The target was a histidine kinase from Bacteroidota.

Target sequence: MQPLREILLIDDSESDNFVHSRVIKKAKVTAKVTIKYSGEEGLDYLKTLIDEDYPKPDLIFLDINMPGMDGFEFLEHYEKLEINQKAGVVIAMLTTSTSPVDKQKAEKYPLLCHFDNKPLTKESLMKILREQFPGRFDD

Starting minibinder sequence: MSPLAQMVIAYKKLKRDAADIIELLKRDHRAAKKAGEKREAKYVAYVTRIYIAIHKHTIRMLKKTQAALAIEEALNQ

Co-folded model of the target and the binder:
């Protein structure tokens, strides 16, 4: 298993970020977990140079239901970022919604590799990683 | 698959996932108490209560959605 460099959580919920960070850290699948509490903070992070490089996380977990900029609005702004800000990032969307309408809407965003309900569990995390990073998490 | 059937599947998954998170949090709470980490133990207990409420609500919604699906299926025969 070769852990990821960085997983970015974009979610306004402090309690969900706490739980999801715990699940990710206990799974030992990444060197770094970064938390941003809004879509705007997430975009600002992606656009900010850190030691002359953009952060370019390997995987983003994105909440849909955020005040201000929701997850779909985030995706529209994300698509407009420069190529060197976007790297080979896999975006998985997380929601509390059980509505098929949100799932159907998510399908029109080819950047989304996965759409699922909260909470993120170890089982769902490992499923996403095995699907999106073949050969890295097959143990 | 109908929208109601899709919702039943989603609620069943949420019920199981919330239960898994509650068990993780209860273990973390016991560990924090044993380590004397009182602030963390209080916050973990708070988050645990949130997820217990989510689990209870999900059970209620699953029951309601299953009943609605059964009516829909009977009407479509």
């Amino acid at each position: 298993m070769q852990p990821l460099r960085e997983i970015l959580l974009i979610d306004d919920s402090e309690s969900d970020n706490f739980v999801h960070s715990r699940v990710i850290k206990k799974a030992k699948v990444t060197a770094k977990v970064t938390i941003k509490y809004s879509g705007e903070e997430g975009l600002d992070y992606l656009k900010t140079l850190i030691d002359e490089d953009y952060p370019k996380p390997d995987l983003i977990f994105l909440d849909i239901n955020m005040p201000g900029m929701d997850g779909f609005e985030f995706l529209e702004h994300y698509e407009k970022l420069e190529i060197n800000q976007k790297a080979g990032v896999v975006i998985a969307m997380l929601t509390t919604s059980t509505s098929p309408v949100d799932k159907q809407k998510a399908e029109k965003y080819p950047l989304l590799c996965h759409f699922d309900n909260k909470p993120l569990t170890k089982e769902s995390l490992m499923k996403i990683l095995r699907e999106q990073f073949p050969g890295r998490f097959d143990d | 698959m109908s929208p109601l059937a899709q919702m039943v599947i989603a609620y069943k998954k949420l019920k199981r996932d919330a239960a898994d998170i509650i068990e993780l949090l209860k273990r973390d709470h016991r560990a924090a108490k044993k380590a004397g980490e009182k602030r963390e133990a209080k916050y973990v207990a708070y988050v645990t209560r949130i997820y217990i409420a989510i689990h209870k609500h999900t059970i209620r919604m699953l029951k309601k959605t299953q009943a609605a699906l059964a009516i829909e299926e009977a009407l479509n025969q």

None of these binders was made or assayed; all structures and binding effects were computed.

## Round 1: L14 and I21

L14->Q and I21->F were made together in binder helix 1. L14 had grazed target K118 and P119, while I21 had rested against target V19, P119 and T121. Model output for the pair: severely impaired binding relative to the starting design, which remained the reference. The variant could not be placed reliably on the target, and the two effects could not be separated.

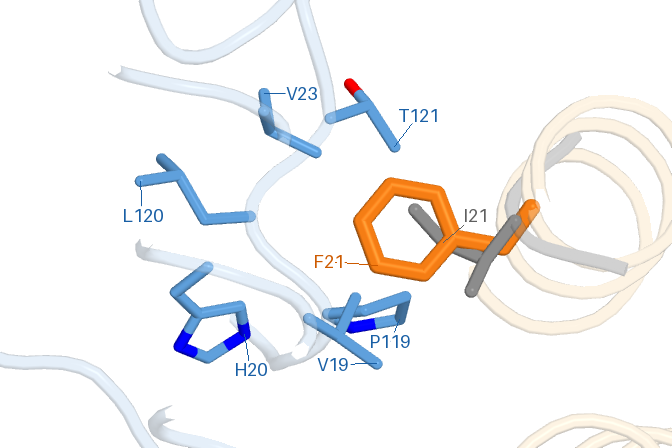
I21->F near target V19, P119 and T121, with the old side chain gray, the new one orange and target residues blue. These views use one predicted model apiece and draw its polar contacts as dashes; only those that persist from model to model count as bonds in the text.

## Round 2: L25

L25->P replaced a helix 1 leucine that lay against target V19. What it produced, in the prediction, was far weaker binding. No trustworthy complex emerged. Proline lacks a backbone amide hydrogen and probably disturbed the helix, besides removing a hydrophobic contact.

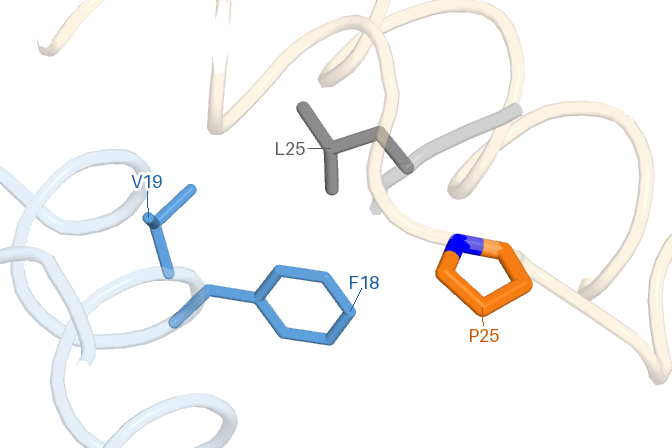
L25->P overlaid on the reference pose, near target F18 and V19.

## Round 3: E40

E40->K reversed the charge of a helix 2 residue that formed a salt bridge with target R22. Under this variant, interaction was predicted to be strongly disfavoured. The binder's position became uncertain, plausibly because attraction to the arginine had turned into repulsion.

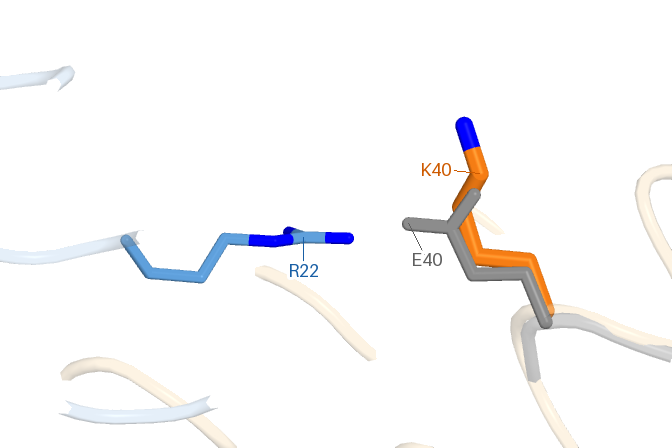
E40->K overlaid on the reference pose, beside target R22.

## Round 4: I21

I21->Y put an aromatic ring where the binder's isoleucine met target V19, P119 and T121. Introducing it lowered predicted binding sharply. No dependable arrangement was found. The ring may have fitted poorly between the target helix bearing V19 and the loop bearing P119.

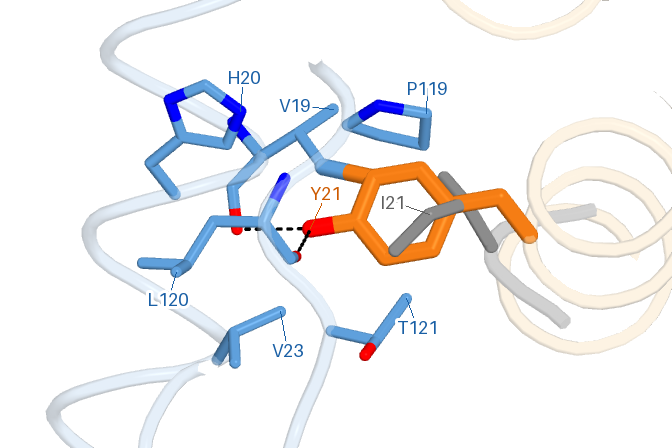
I21->Y among target V19, H20, V23, P119, L120 and T121.

## Round 5: I21

I21->L exchanged the same isoleucine, against target V19, P119 and T121, for its isomer. Model output: greatly impaired binding. Leucine kept V19 and P119 but lost T121. With size and hydrophobicity nearly unchanged, the site appeared to depend on the shape of isoleucine, which branches closer to the backbone.

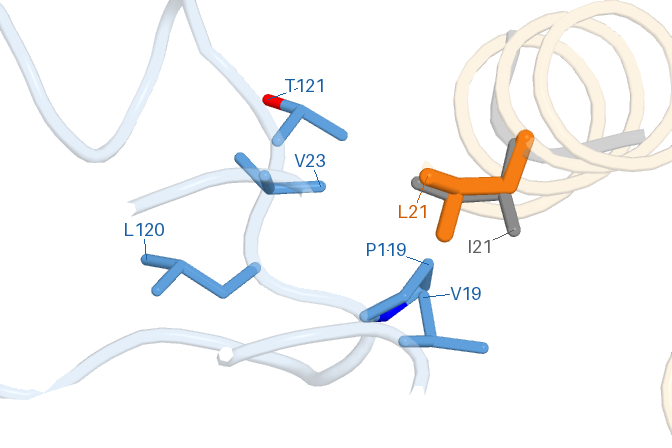
I21->L among target V19, V23, P119, L120 and T121.

## Round 6: E40

E40->R replaced the binder glutamate paired with target R22. What this produced was much weaker computed binding. The complex was left unresolved, as with lysine, suggesting that a positive charge was unwelcome opposite R22 whichever group carried it.

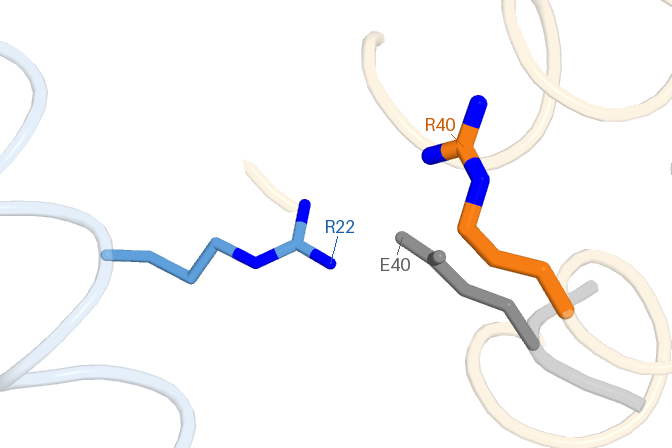
E40->R overlaid on the reference pose, beside target R22.

## Round 7: D28

D28->Y removed a helix 1 aspartate that formed salt bridges with target R22 and K26. Under this variant, the modelled interaction was heavily disfavoured. No reliable contacts could be read. Those basic residues sit a helical turn apart, and a bulky, neutral tyrosine probably could not substitute for the carboxylate they shared.

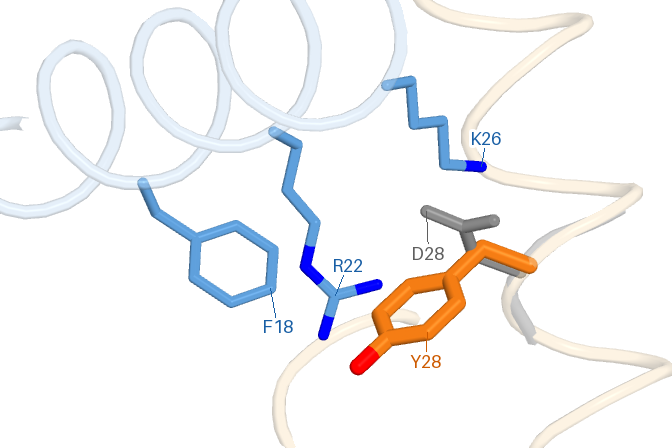
D28->Y overlaid on the reference pose, near target F18, R22 and K26.

## Round 8: Y43

Y43->L changed a helix 2 tyrosine that leaned on target F18. Introducing it left predicted binding essentially intact, and the reference was kept. Leucine also reached F18, so hydrophobic contact seemed sufficient here without a ring or hydroxyl.

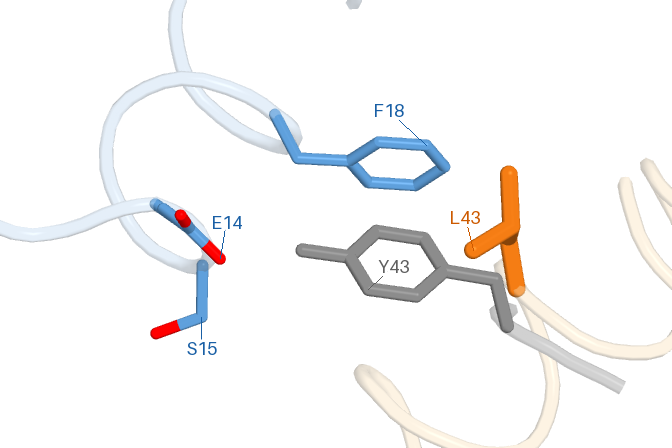
Y43->L near target E14, S15 and F18.

## Round 9: I21 and D28

I21->L was combined with D28->E. Binder I21 had touched target V19, P119 and T121, and binder D28 had bridged target R22 and K26. Model output for the combination: severely impaired binding. Leucine again lost T121, while glutamate lost the salt bridges and only brushed R22. The longer acid may have been misaligned, but I21->L had been very costly alone, so the share of D28->E was unknown.

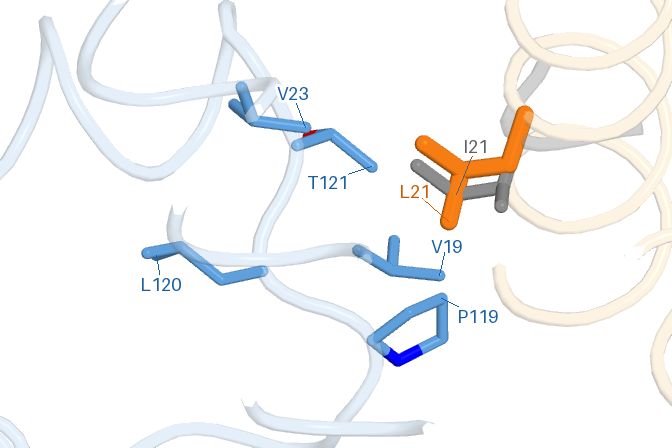
I21->L with target V19, V23, P119, L120 and T121.

## Round 10: L24

L24->Y enlarged a helix 1 residue that rested on target K26. What the replacement produced was weaker predicted binding. Tyrosine lay against target R22 and K26 and hydrogen-bonded to the R22 backbone. These added contacts did not explain the decline, though accommodating a rigid ring may have carried a cost.

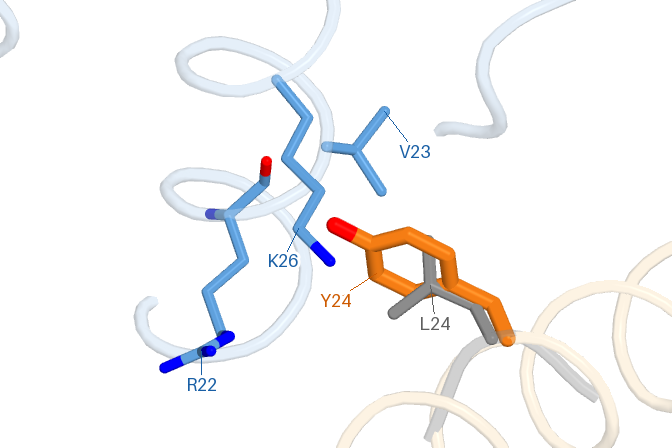
L24->Y near target R22, V23 and K26.

## Round 11: D17

D17->E lengthened a helix 1 acid that sat against target loop residues P119 and T121. Under this variant, interaction was computed to be strongly disfavoured. Glutamate touched the same residues, so the contacts offered no explanation.

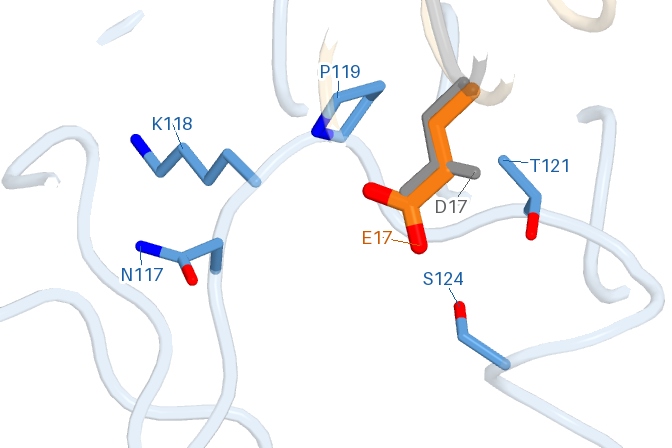
D17->E near target N117, K118, P119, T121 and S124.

## Round 12: E40 and I50

E40->W and I50->H were made in binder helix 2, where E40 had paired with target R22 and I50 had just reached target S15. Introducing both lowered modelled binding steeply, leaving the starting design as the reference. The binding geometry was uncertain. Loss of the salt bridge would fit the other replacements at position 40, although the histidine could also have contributed.

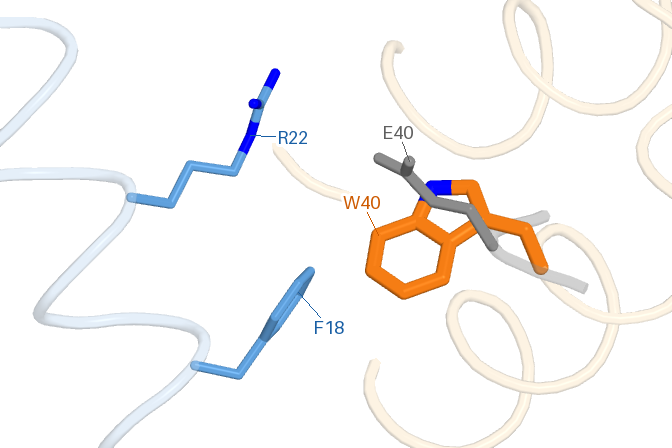
E40->W near target F18 and R22.

## Round 13: L24

L24->M put an unbranched side chain where the binder's leucine met target K26. Model output for L24->M: improved binding, and the variant became the reference. Methionine contacted target R22, V23 and K26, and binder D28 gained packing against R22. A flexible chain probably followed this target helix better than leucine or tyrosine, reaching the hydrophobic V23.

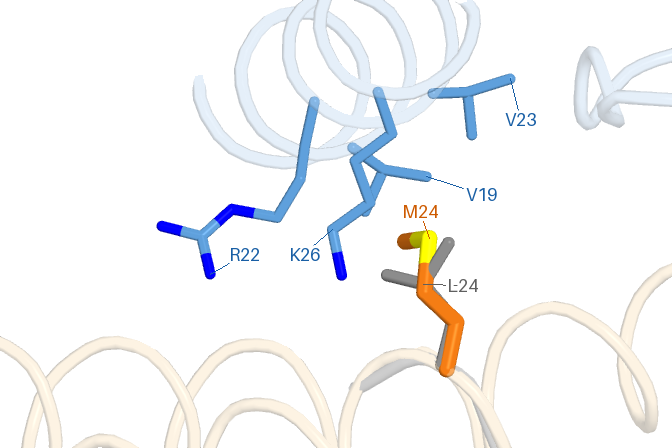
L24->M near target V19, R22, V23 and K26.

## Round 14: A18

A18->L enlarged a helix 1 alanine that only skimmed target P119. What it produced was tighter predicted binding, so it joined M24 in the reference. Leucine settled against P119, plausibly covering proline surface that alanine had left open. The gain came despite lost packing between binder Q6 and target P100, binder D28 and target R22, and binder Y51 and target P119.

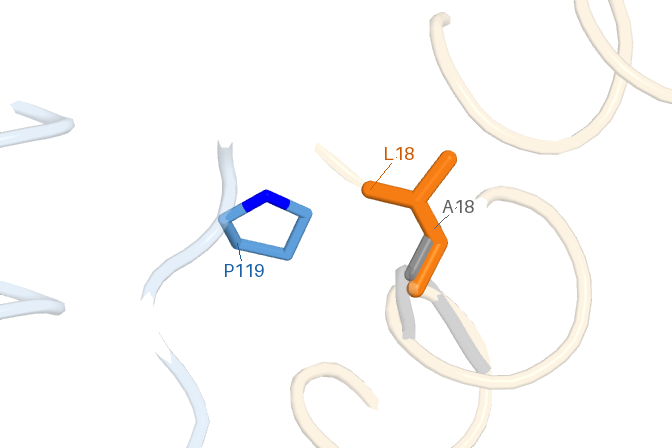
A18->L beside target P119.

## Round 15: D17

D17->Y replaced the binder aspartate that touched target P119 and T121 and lay near the like-charged target E123. Under this variant, predicted interaction was about unaffected, and D17 was retained. Tyrosine kept P119 and T121 and added target S124, while binder M24 and D28 gained packing against target R22. However, binder D20 now approached E123, and that repulsion may have offset the gains.

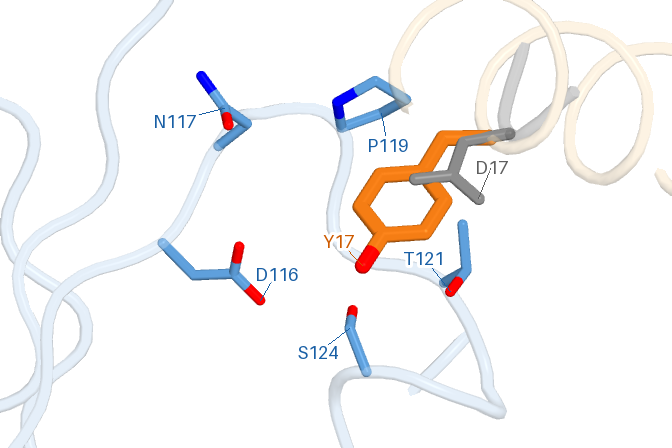
D17->Y near target D116, N117, P119, T121 and S124.

## Round 16: L14 and I54

L14->I in helix 1 was paired with I54->K in helix 2. L14 had lightly touched target K118 and P119, and I54 had no consistent target contact. Introducing the pair raised predicted binding, and both entered the reference. I14 rested against target N117, and K54 grazed target D16. Binder D28 regained packing with target R22, and binder Y51 added target S15. A better fit at N117 or a positive charge near D16 might have helped, but neither replacement was tried alone.

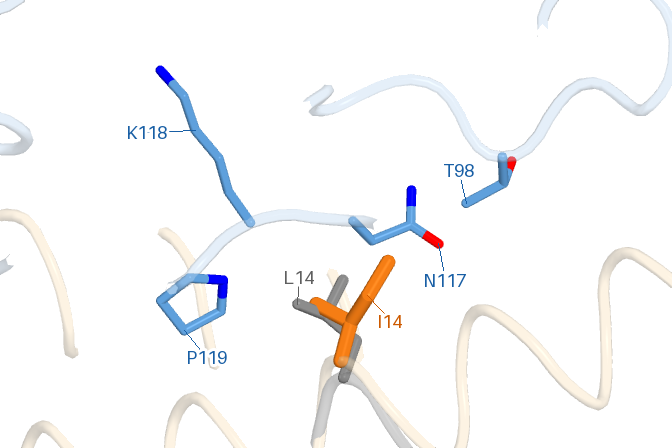
L14->I near target T98, N117, K118 and P119.

## Round 17: Q6

Q6->M replaced a helix 1 glutamine that, in this reference, lay against target P100. Model output: essentially unaltered binding, so Q6 stayed. Methionine made the same contact, suggesting that the amide mattered little.

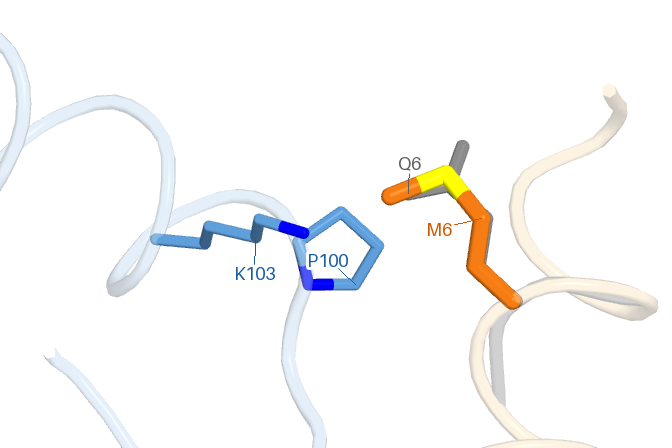
Q6->M near target P100 and K103.

## The design and its interface

The best design carried L14->I, A18->L, L24->M and I54->K. It was predicted to bind far better than the start, with a confidently modelled interface.

Final sequence: MSPLAQMVIAYKKIKRDLADIIEMLKRDHRAAKKAGEKREAKYVAYVTRIYIAKHKHTIRMLKKTQAALAIEEALNQ

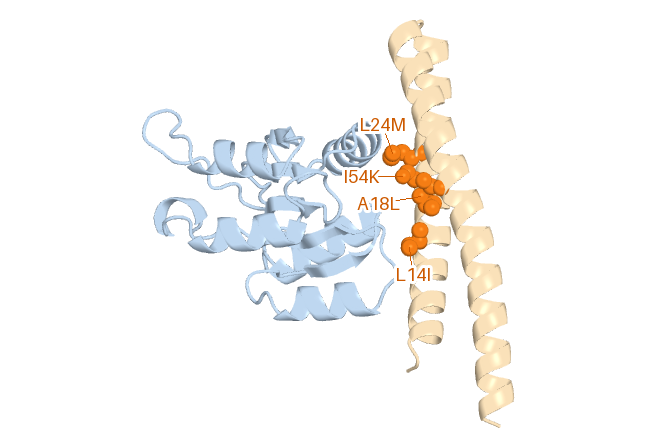
The whole final complex, with the target pale blue, the binder pale orange and side chains that differ from the start as orange spheres.

The predictions favoured a closely fitted hydrophobic centre: binder I21 against target V19, P119 and T121, with binder L25 on V19 and L18 on P119. Flexible methionine at binder position 24 suited target V23 and K26. Beside this centre they favoured acids, with binder D28 bridging target R22 and K26, and binder E40 also pairing with R22. Binder I14 and K54 were supported only as a pair.

Other contacts were present but never varied: binder A10 and Y11 on target T98, binder K13 in a salt bridge with target D116, binder V44 and V47 on target F18, and binder Y51 hydrogen-bonded to target D16. The binder tolerated methionine at 6, tyrosine at 17 and leucine at 43 without predicted gain.

The predictions argued against leucine or tyrosine at binder position 21, proline at 25, tyrosine at 24 or 28, a positive charge at 40 and glutamate at 17. At 17 and 21, even the closest chemical relative was disfavoured, so side-chain shape appeared to matter alongside charge and hydrophobicity.